The target is a protein from Agaricomycotina containing a phosphotyrosine protein phosphatase I domain, and the starting design is a helical minibinder of 86 residues. The structures and outcomes described here are a computational model's reading of the interface, and none comes from an experiment.

Target sequence: MASTSDAPQLKVLIVCLGNICRSPMGEAVLQDIAKKRGLDIVVDSCGTAGYHVGDEPDERTIAVCQKHGVPISSHARKVAKSDFTQFTHILASDENNFKNLISIKPENATAEVRLWGSYLDGKSIPDPYYGRTNAFENVFQQCVRLSNAFLDDVTAKANL

Starting design: PPPRGFESEDHFKDLIKLLRALLDGENIEDVEFEVEYSEEEREFMRDLAEDIKNGLSEEEFKEFLEEMEEAGTVEESDKVMKKFIR

A model of the two together, with the target as the first chain:
């Protein structure tokens, strides 16, 4: 904790397509885990497409977060070019999200843009809409693993 | 309920025209809309269509477009959007 108070604050943006299923869940899980570790980070989420702007997360995303006692409160927004200078890390949920982010990344970007899975196993987060009965639970557990892998990486680098 | 700016069947018809043009390799700037939009709203509609195409696999995009073309109401169209654009 004290060793990170002198470094620039981590500001992490989680990205999926519509910002109603995967990225609001990822935002909520990462924020909760960081808080439980005593880390003071900013977490937000957005989508690569703007259809759902202003909407609450999907009911199933809210339900799985509530089941695990993870607070969730967000409204969908579309990624903006300013995000690339205002966030330290922009984490794509899948390869298409990653490619879209790279295609719009401005030359003055300071954010590190990566597939979130690149911190763990290199895998995309599958869209839970097409999954089996437990698809949202599986994505939730994946977000837990990805959050821990990300935080382990960034705190190790900051502590030297 | 459908998001702001998609309050009528004509709004979804305009999106479908853009998506079909992208699939067919046509210039989306040549698409004639049913609805009267501001220039900012036109750009939003074109960006949305391109973002959807880039956000889905080719197979998913074709499935999405087919389901959108079969939807007959605002409510049905919104359900298809929520099915594919999450």
């Amino acid at each position: 904790m004290a060793s990170t108070s002198d470094a620039p604050q981590l500001k992490v943006l989680i990205v999926c397509l519509g910002n109603i299923c995967r990225s609001p869940m990822g935002e909520a899980v990462l924020q909760d885990i960081a808080k439980k570790r005593g880390l003071d980070i900013v977490v937000d989420s957005c989508g690569t497409a703007g259809y759902h702007v202003g909407d609450e997360p999907d009911e199933r995303t809210i339900a799985v977060c509530q089941k695990h006692g993870v607070p969730i409160s967000s409204h969908a927004r579309k990624v903006a070019k300013s995000d690339f200078t205002q966030f330290t890390h922009i984490l794509a949920s899948d390869e298409n999200n990653f490619k879209n982010l790279i295609s719009i990344k401005p030359e003055n970007a300071t954010a590190e843009v990566r597939l979130w899975g690149s911190y763990l196993d290199g895998k995309s987060i599958p869209d839970p809409y097409y999954g089996r009965t437990n698809a949202f639970e599986n994505v939730f557990q994946q977000c837990v693993r990805l959050s821990n892998a990300f935080l382990d990486d960034v705190t190790a680098k900051a502590n030297l | 309920p459908p998001p702001r700016g998609f309050e009528s069947e004509d709004h979804f018809k305009d999106l479908i025209k853009l998506l079909r043009a992208l699939l067919d390799g046509e210039n989306i700037e040549d698409v004639e809309f049913e609805v009267e939009y501001s220039e900012e709203e036109r750009e939003f509609m074109r960006d949305l269509a391109e973002d959807i195409k880039n956000g889905l696999s080719e197979e998913e995009f074709k499935e999405f477009l087919e389901e959108m073309e079969e939807a007959g109401t605002v409510e049905e169209s919104d359900k298809v959007m929520k099915k594919f654009i999450r």

The design gathers around the target's Tyr51, against which it packs Pro3, Phe6, Phe12, Leu48 and Met81, while its Asp78 supplies a hydrogen bond. From the second helix, Asp51 forms a salt bridge with target Lys78. Near the binder's C-terminus, Lys82, Lys83, Phe84 and Ile85 rest on the target's His52, Tyr129, Tyr130 and Leu17, respectively. The terminal Arg86 hydrogen-bonds, backbone to backbone, with the target loop running from Gly18 to Cys21. Each trial alters the incumbent, the best design so far, and is judged against it. Changes always refer to binder positions.

The first trial combines E60K and M81Q. Glu60, in the third helix, has no steady contact with the target, whereas Met81, in the fourth, packs against target Tyr51. The pair is predicted to be strongly deleterious, and the model can no longer place the binder with confidence. A polar amide may be a poor substitute for methionine against an aromatic ring, but the effects of the two changes cannot be separated.

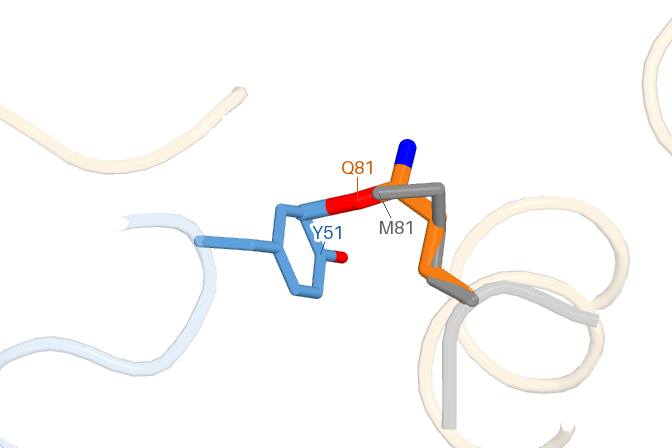
M81Q beside target Tyr51, with the old side chain in gray, the new one in orange and the target in blue. Throughout, dashed lines are the polar contacts of just the one model drawn; only those that persist from model to model count as bonds in the text.

The second trial, L48S, replaces a leucine in the second helix that also lies against target Tyr51. The prediction is deleterious, with no reliable pose. Serine is small and polar, so it probably leaves bare a part of the ring that leucine covers.

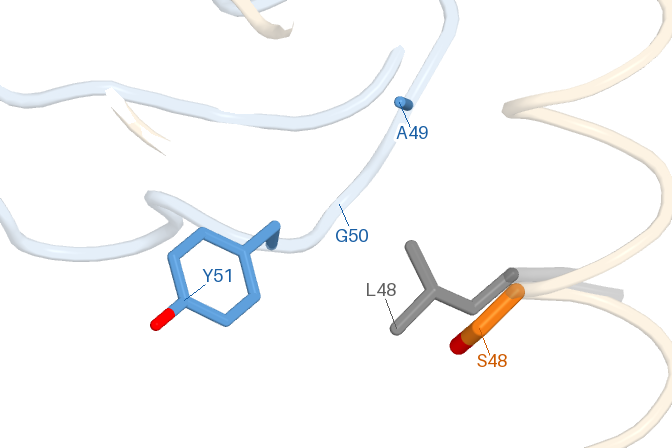
L48S with target Ala49, Gly50 and Tyr51.

One helical turn earlier, Phe44 only grazes target Gly50, and the third trial changes it to threonine. F44T is predicted to be neutral. Threonine makes no steady contact, which suggests that the phenylalanine's light touch contributes little.

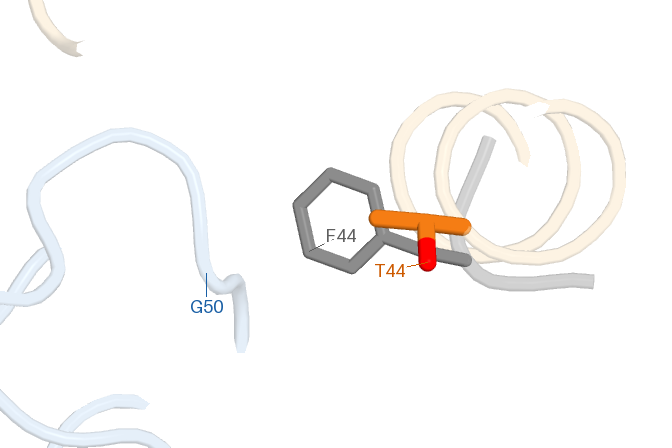
F44T near target Gly50.

The fourth trial, G55H, adds a side chain in the second helix where glycine just brushes the target's Leu17, Asn96 and Asn100. This is predicted to be deleterious. The histidine packs on Leu17 and Asn96, with a backbone hydrogen bond to Asn96 and another hydrogen bond to Asn97, but the binder's Arg86 loses both its backbone bond and its packing with target Cys21. The added bulk may shift the binder enough to unseat its tail, so that local gains are paid for elsewhere.

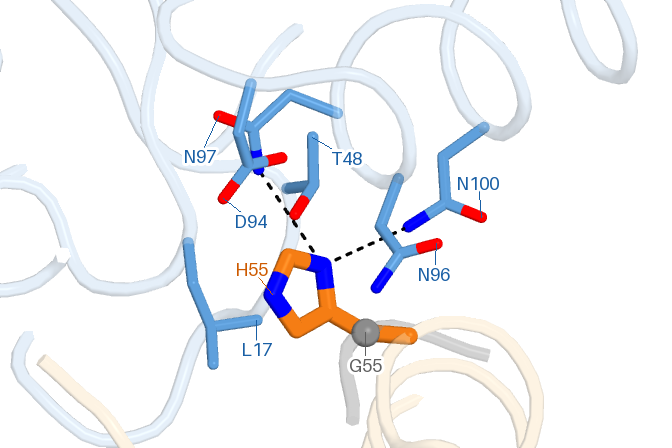
G55H among target Leu17, Asn96, Asn97 and Asn100.

In the fifth trial, I85Y replaces the tail isoleucine that packs on target Leu17 and hydrogen-bonds through the backbone to target His52. A strongly deleterious effect is predicted, and the binder's placement becomes uncertain. The long, flat tyrosine probably does not fit the space that the compact isoleucine occupies.

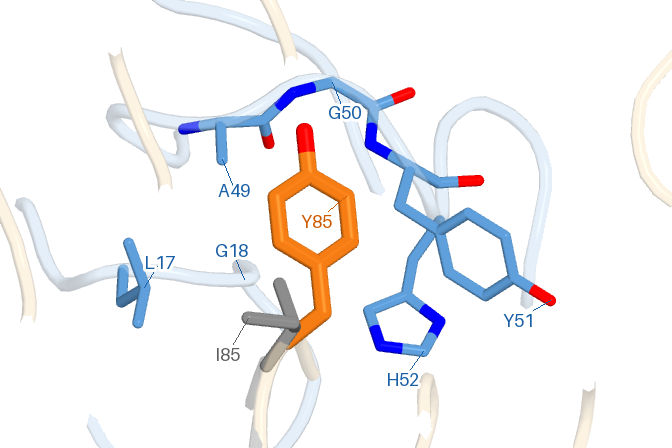
I85Y laid onto the incumbent's pose, with target Leu17, Gly18, Tyr51 and His52.

The sixth trial pairs G55V, at the glycine beside target Leu17 and Asn96, with E60H, at the glutamate lacking a steady partner. Together they are predicted to be strongly deleterious and yield no dependable pose. A branched valine could crowd the target and is not ideal in a helix, although a contribution from His60 cannot be excluded.

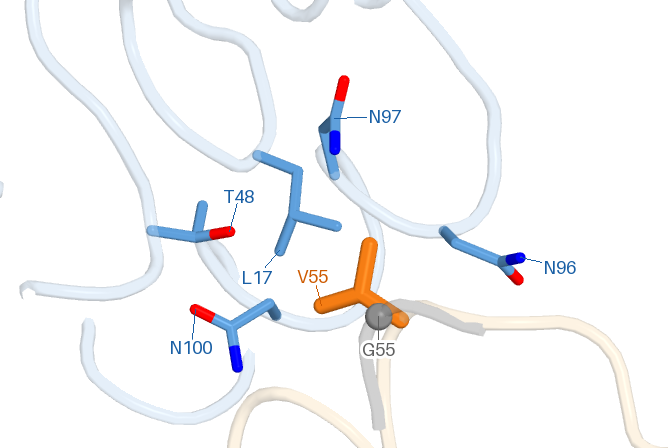
G55V with target Leu17, Asn96, Asn97 and Asn100.

D78H and I85V make up the seventh trial. Asp78, in the fourth helix, hydrogen-bonds to target Tyr51, and Ile85 rests on target Leu17. The model predicts a strongly deleterious result and settles on no convincing arrangement. Valine is a methylene group smaller than isoleucine and may underfill the site, but the simultaneous change beside Tyr51 leaves the cause open.

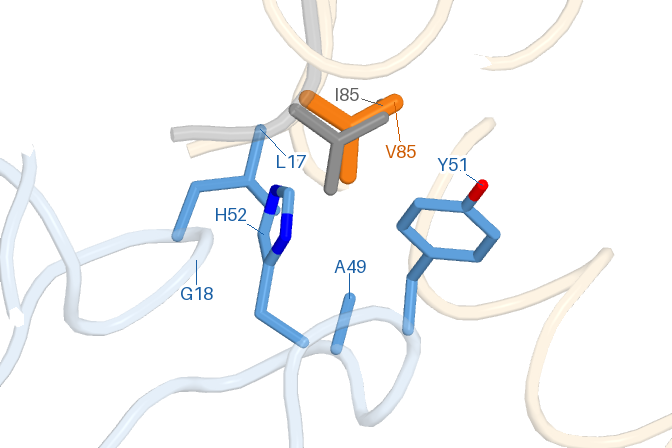
I85V superimposed on the incumbent's pose, with target Leu17, Gly18, Tyr51 and His52.

The eighth trial, F44N, returns to the phenylalanine that skims target Gly50. Its predicted effect is neutral. Like threonine, asparagine has no lasting contact with the target, so the interface appears not to need a large hydrophobic group here.

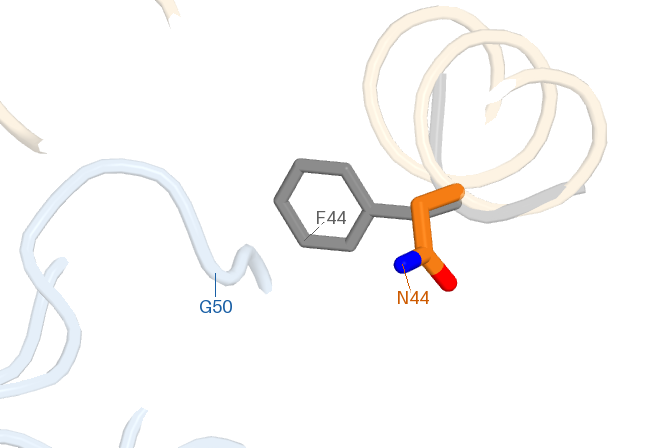
F44N near target Gly50.

The ninth trial alters two neighbours of target Tyr51: L48F replaces a packing residue and D78N a hydrogen-bonding one. The combination is predicted to be strongly deleterious, leaving the complex without a trustworthy pose. Phenylalanine may be too bulky for the leucine's place, or the uncharged amide may be a poorer partner for the tyrosine, and the trial does not distinguish these explanations.

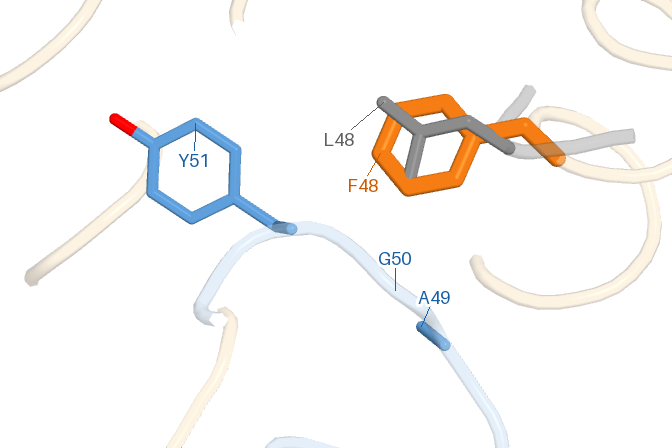
L48F with target Ala49, Gly50 and Tyr51.

In the tenth trial, G55Q puts a long polar side chain where glycine lightly meets the target's Leu17, Asn96 and Asn100. Glutamine is predicted to be strongly deleterious, and no confident placement emerges. Because it is flexible and well suited to helices, a shortage of room is the likelier explanation.

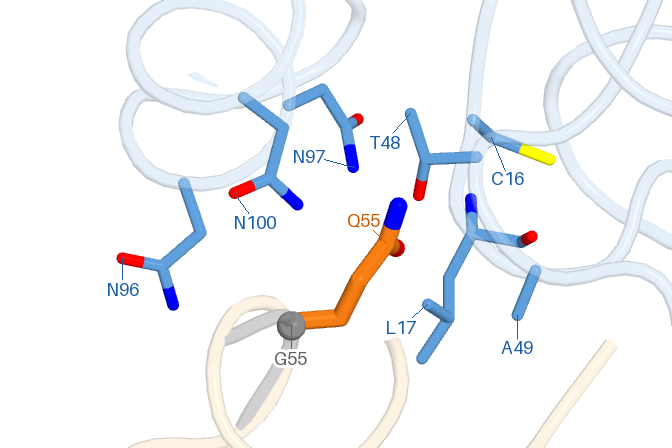
G55Q laid onto the incumbent's pose, with target Leu17, Thr48, Asn96 and Asn97.

The eleventh trial joins P3R, at the N-terminal proline lying on target Tyr51, with G55D, at the same glycine beside target Leu17. The predicted outcome is deleterious. Arg3 packs on Tyr51 and His52 and forms a salt bridge with the target's Asp55. The binder's new Asp55 makes much the same contacts as histidine does in that position, but it brings a negative charge close to target Asp94. Repulsion may add to crowding, although neither change is tested alone.

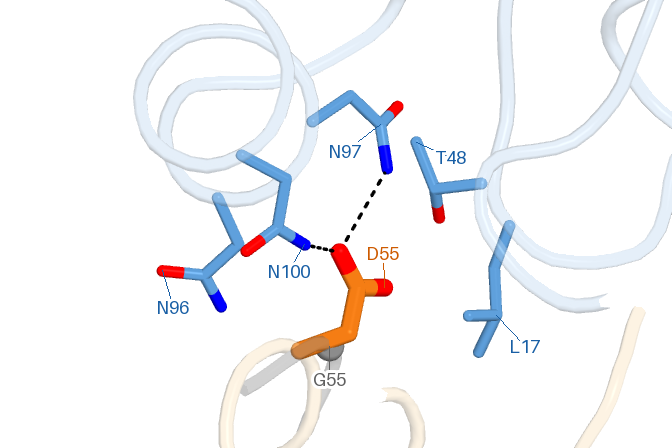
G55D among target Leu17, Asn96, Asn97 and Asn100.

The twelfth trial, F44Y, adds a hydroxyl to the ring that grazes target Gly50. The change is predicted to be neutral. Tyrosine gains a hydrogen bond to the Gly50 backbone, but such a bond may do little more than replace one to water. Position 44 thus seems indifferent to both size and polarity among the residues tried.

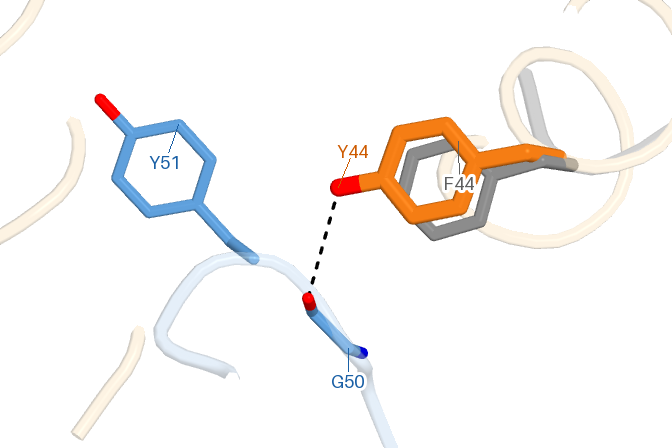
F44Y with target Gly50 and Tyr51.

The thirteenth trial, G5K, concerns a glycine in the N-terminal loop that has no steady contact with the target. It is predicted to be beneficial, and the variant becomes the incumbent. The contacts do not explain the gain, since Lys5 finds no steady partner either and the binder's Pro3 loses its packing on target Tyr51. A less flexible loop, or a loose attraction to target Asp55, is possible.

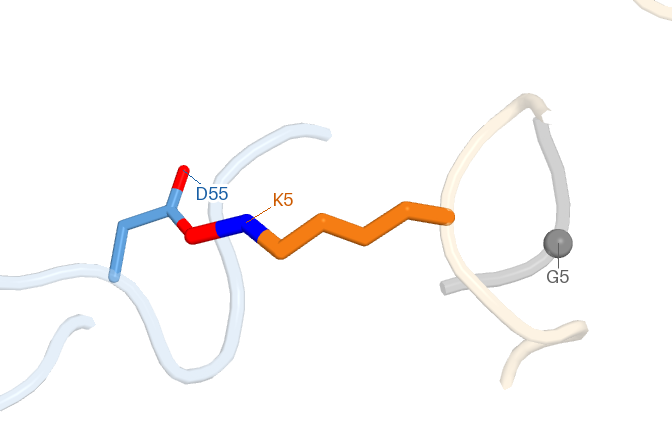
G5K and target Asp55.

In the fourteenth trial, D51L replaces the aspartate that now packs on the target's Thr48 and Ala49 and forms a salt bridge with its Lys78. The model finds this strongly deleterious and cannot position the binder reliably. Leucine has a similar shape but no charge, so the loss of the ion pair is a plausible cause.

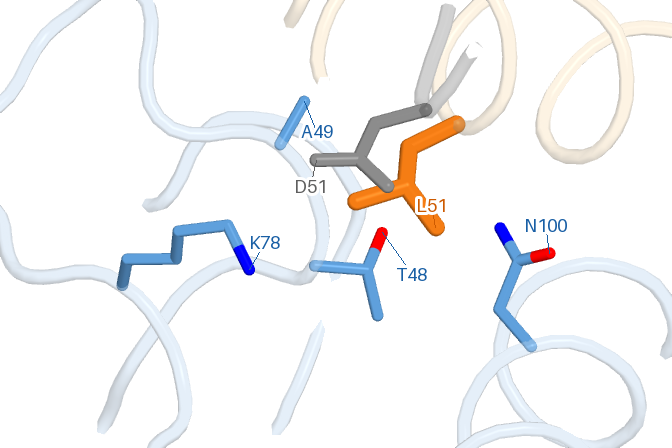
D51L with target Thr48, Ala49, Lys78 and Asn100.

The fifteenth trial combines E60R and R86H. Glu60 still lacks a steady partner. Arg86 makes backbone bonds to the target's Ile20 and Cys21, packs on Cys21, Asp127 and Tyr129, and forms a salt bridge with Asp127. The pair is predicted to be beneficial, and both changes join Lys5 in the incumbent. Arg60 reaches target Tyr130, packing against it and hydrogen-bonding to it. His86 keeps the backbone bonds, extends its packing to Ile20 and Pro128, and exchanges the salt bridge for a hydrogen bond to Asp127. The gain could come from either position or from both.

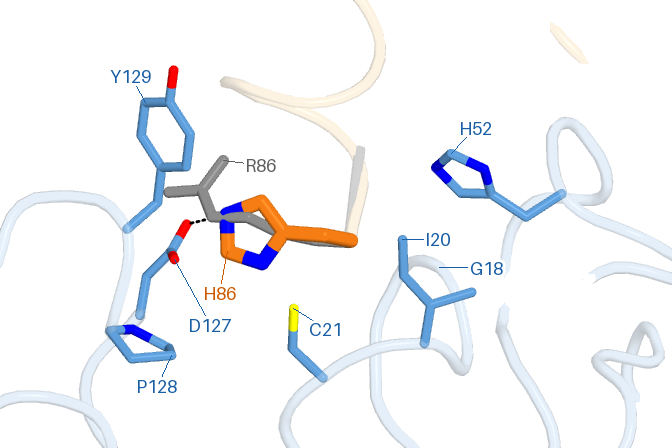
R86H with target Ile20, Cys21, Asp127, Pro128 and Tyr129.

The sixteenth trial, H86Q, replaces that histidine, which sits between the target's Cys21 loop and its Asp127 to Tyr129 segment. A beneficial effect is predicted, and Gln86 is carried forward. Glutamine gives up packing on Ile20, Asp127 and Pro128, but retains it on Cys21 and Tyr129, keeps the hydrogen bond to Asp127 and adds a backbone bond to Asn19. The slimmer, more flexible side chain may let the terminal backbone settle better into the loop.

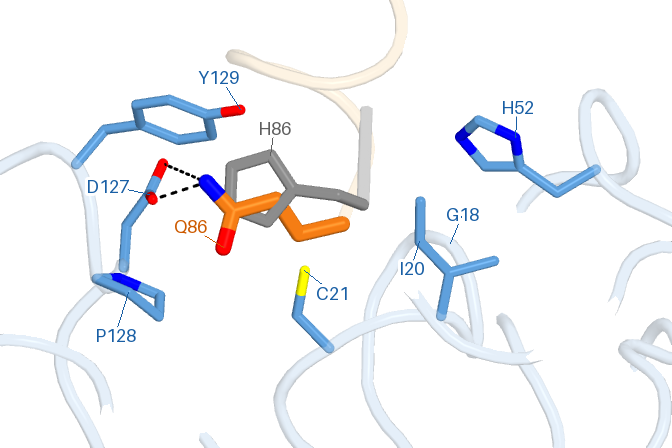
H86Q with target Ile20, Cys21, Asp127 and Tyr129.

The seventeenth trial applies D78H alone to the aspartate that hydrogen-bonds to target Tyr51. It is predicted to be neutral, so the incumbent keeps Asp78. Histidine preserves the bond, while the binder's Lys82 trades packing on target His52 for a salt bridge with target Asp58. A negative charge therefore seems unnecessary at position 78. This also points toward I85V as the trouble in the seventh trial, though the surrounding sequence has since changed.

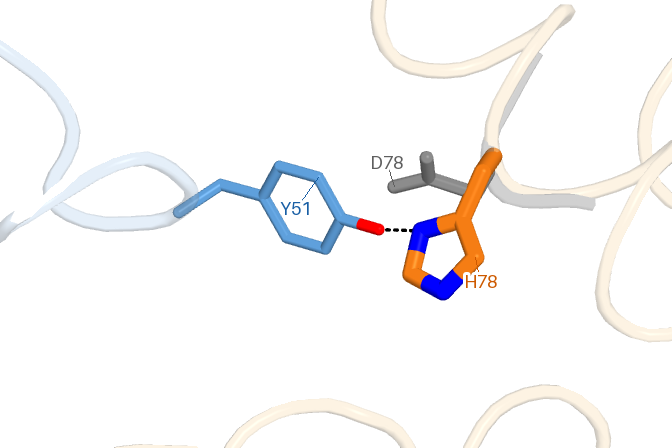
D78H beside target Tyr51.

In the eighteenth trial, S57P alters a loop serine that only brushes target Asn96. The prediction is neutral, and the change is not retained. Proline makes the same faint contact, and the loop apparently accommodates its rigidity.

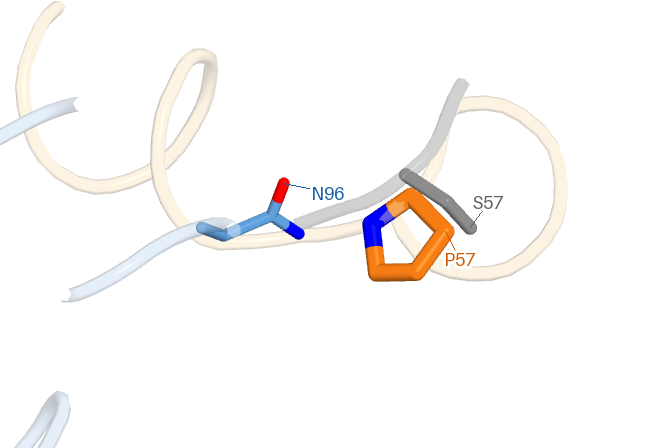
S57P near target Asn96.

The best design overall is the one from the sixteenth trial, which differs from the start by G5K, E60R and R86Q. It is predicted to be far better than the starting design, and its interface is modelled with confidence.

Final design: PPPRKFESEDHFKDLIKLLRALLDGENIEDVEFEVEYSEEEREFMRDLAEDIKNGLSEERFKEFLEEMEEAGTVEESDKVMKKFIQ

In the final model, Lys5 forms a salt bridge with target Asp55, a contact not steadily present when the lysine is introduced. Arg60 pairs with target Asp127 in addition to engaging Tyr130.

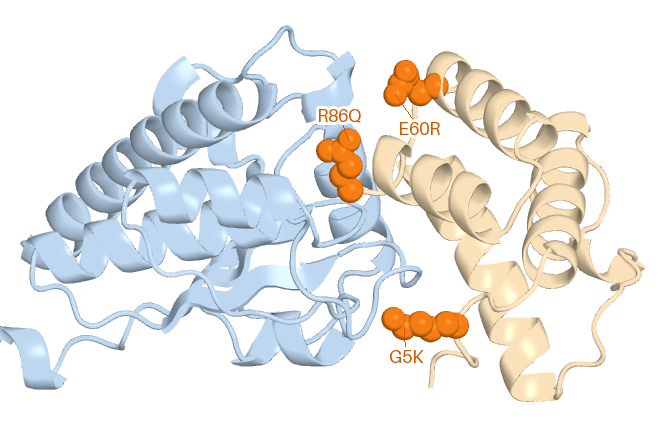
The final complex, with the target in pale blue, the binder in pale orange and the side chains that differ from the start as orange spheres.

For this target, the predictions favor a binder that surrounds Tyr51 with hydrophobic side chains, here Phe6, Phe12, Leu48 and Met81, and offers it a hydrogen bond from position 78, where aspartate or histidine serves. They favor aspartate at position 51 opposite target Lys78, isoleucine at 85 against target Leu17, and a C-terminal backbone bonded to the target's Asn19 to Cys21 loop, with glutamine preferred to histidine at 86. Lysine is favored at position 5, near target Asp55. Arginine at 60 appears well suited to target Asp127 and Tyr130, although its own contribution is never isolated. Positions 44 and 57 tolerate the changes tried. The predictions argue against a small polar residue at 48, a hydrophobic one at 51 and a bulky aromatic at 85. They also favor leaving position 55 as glycine, since every variant with a side chain there fares worse, even when it makes new contacts.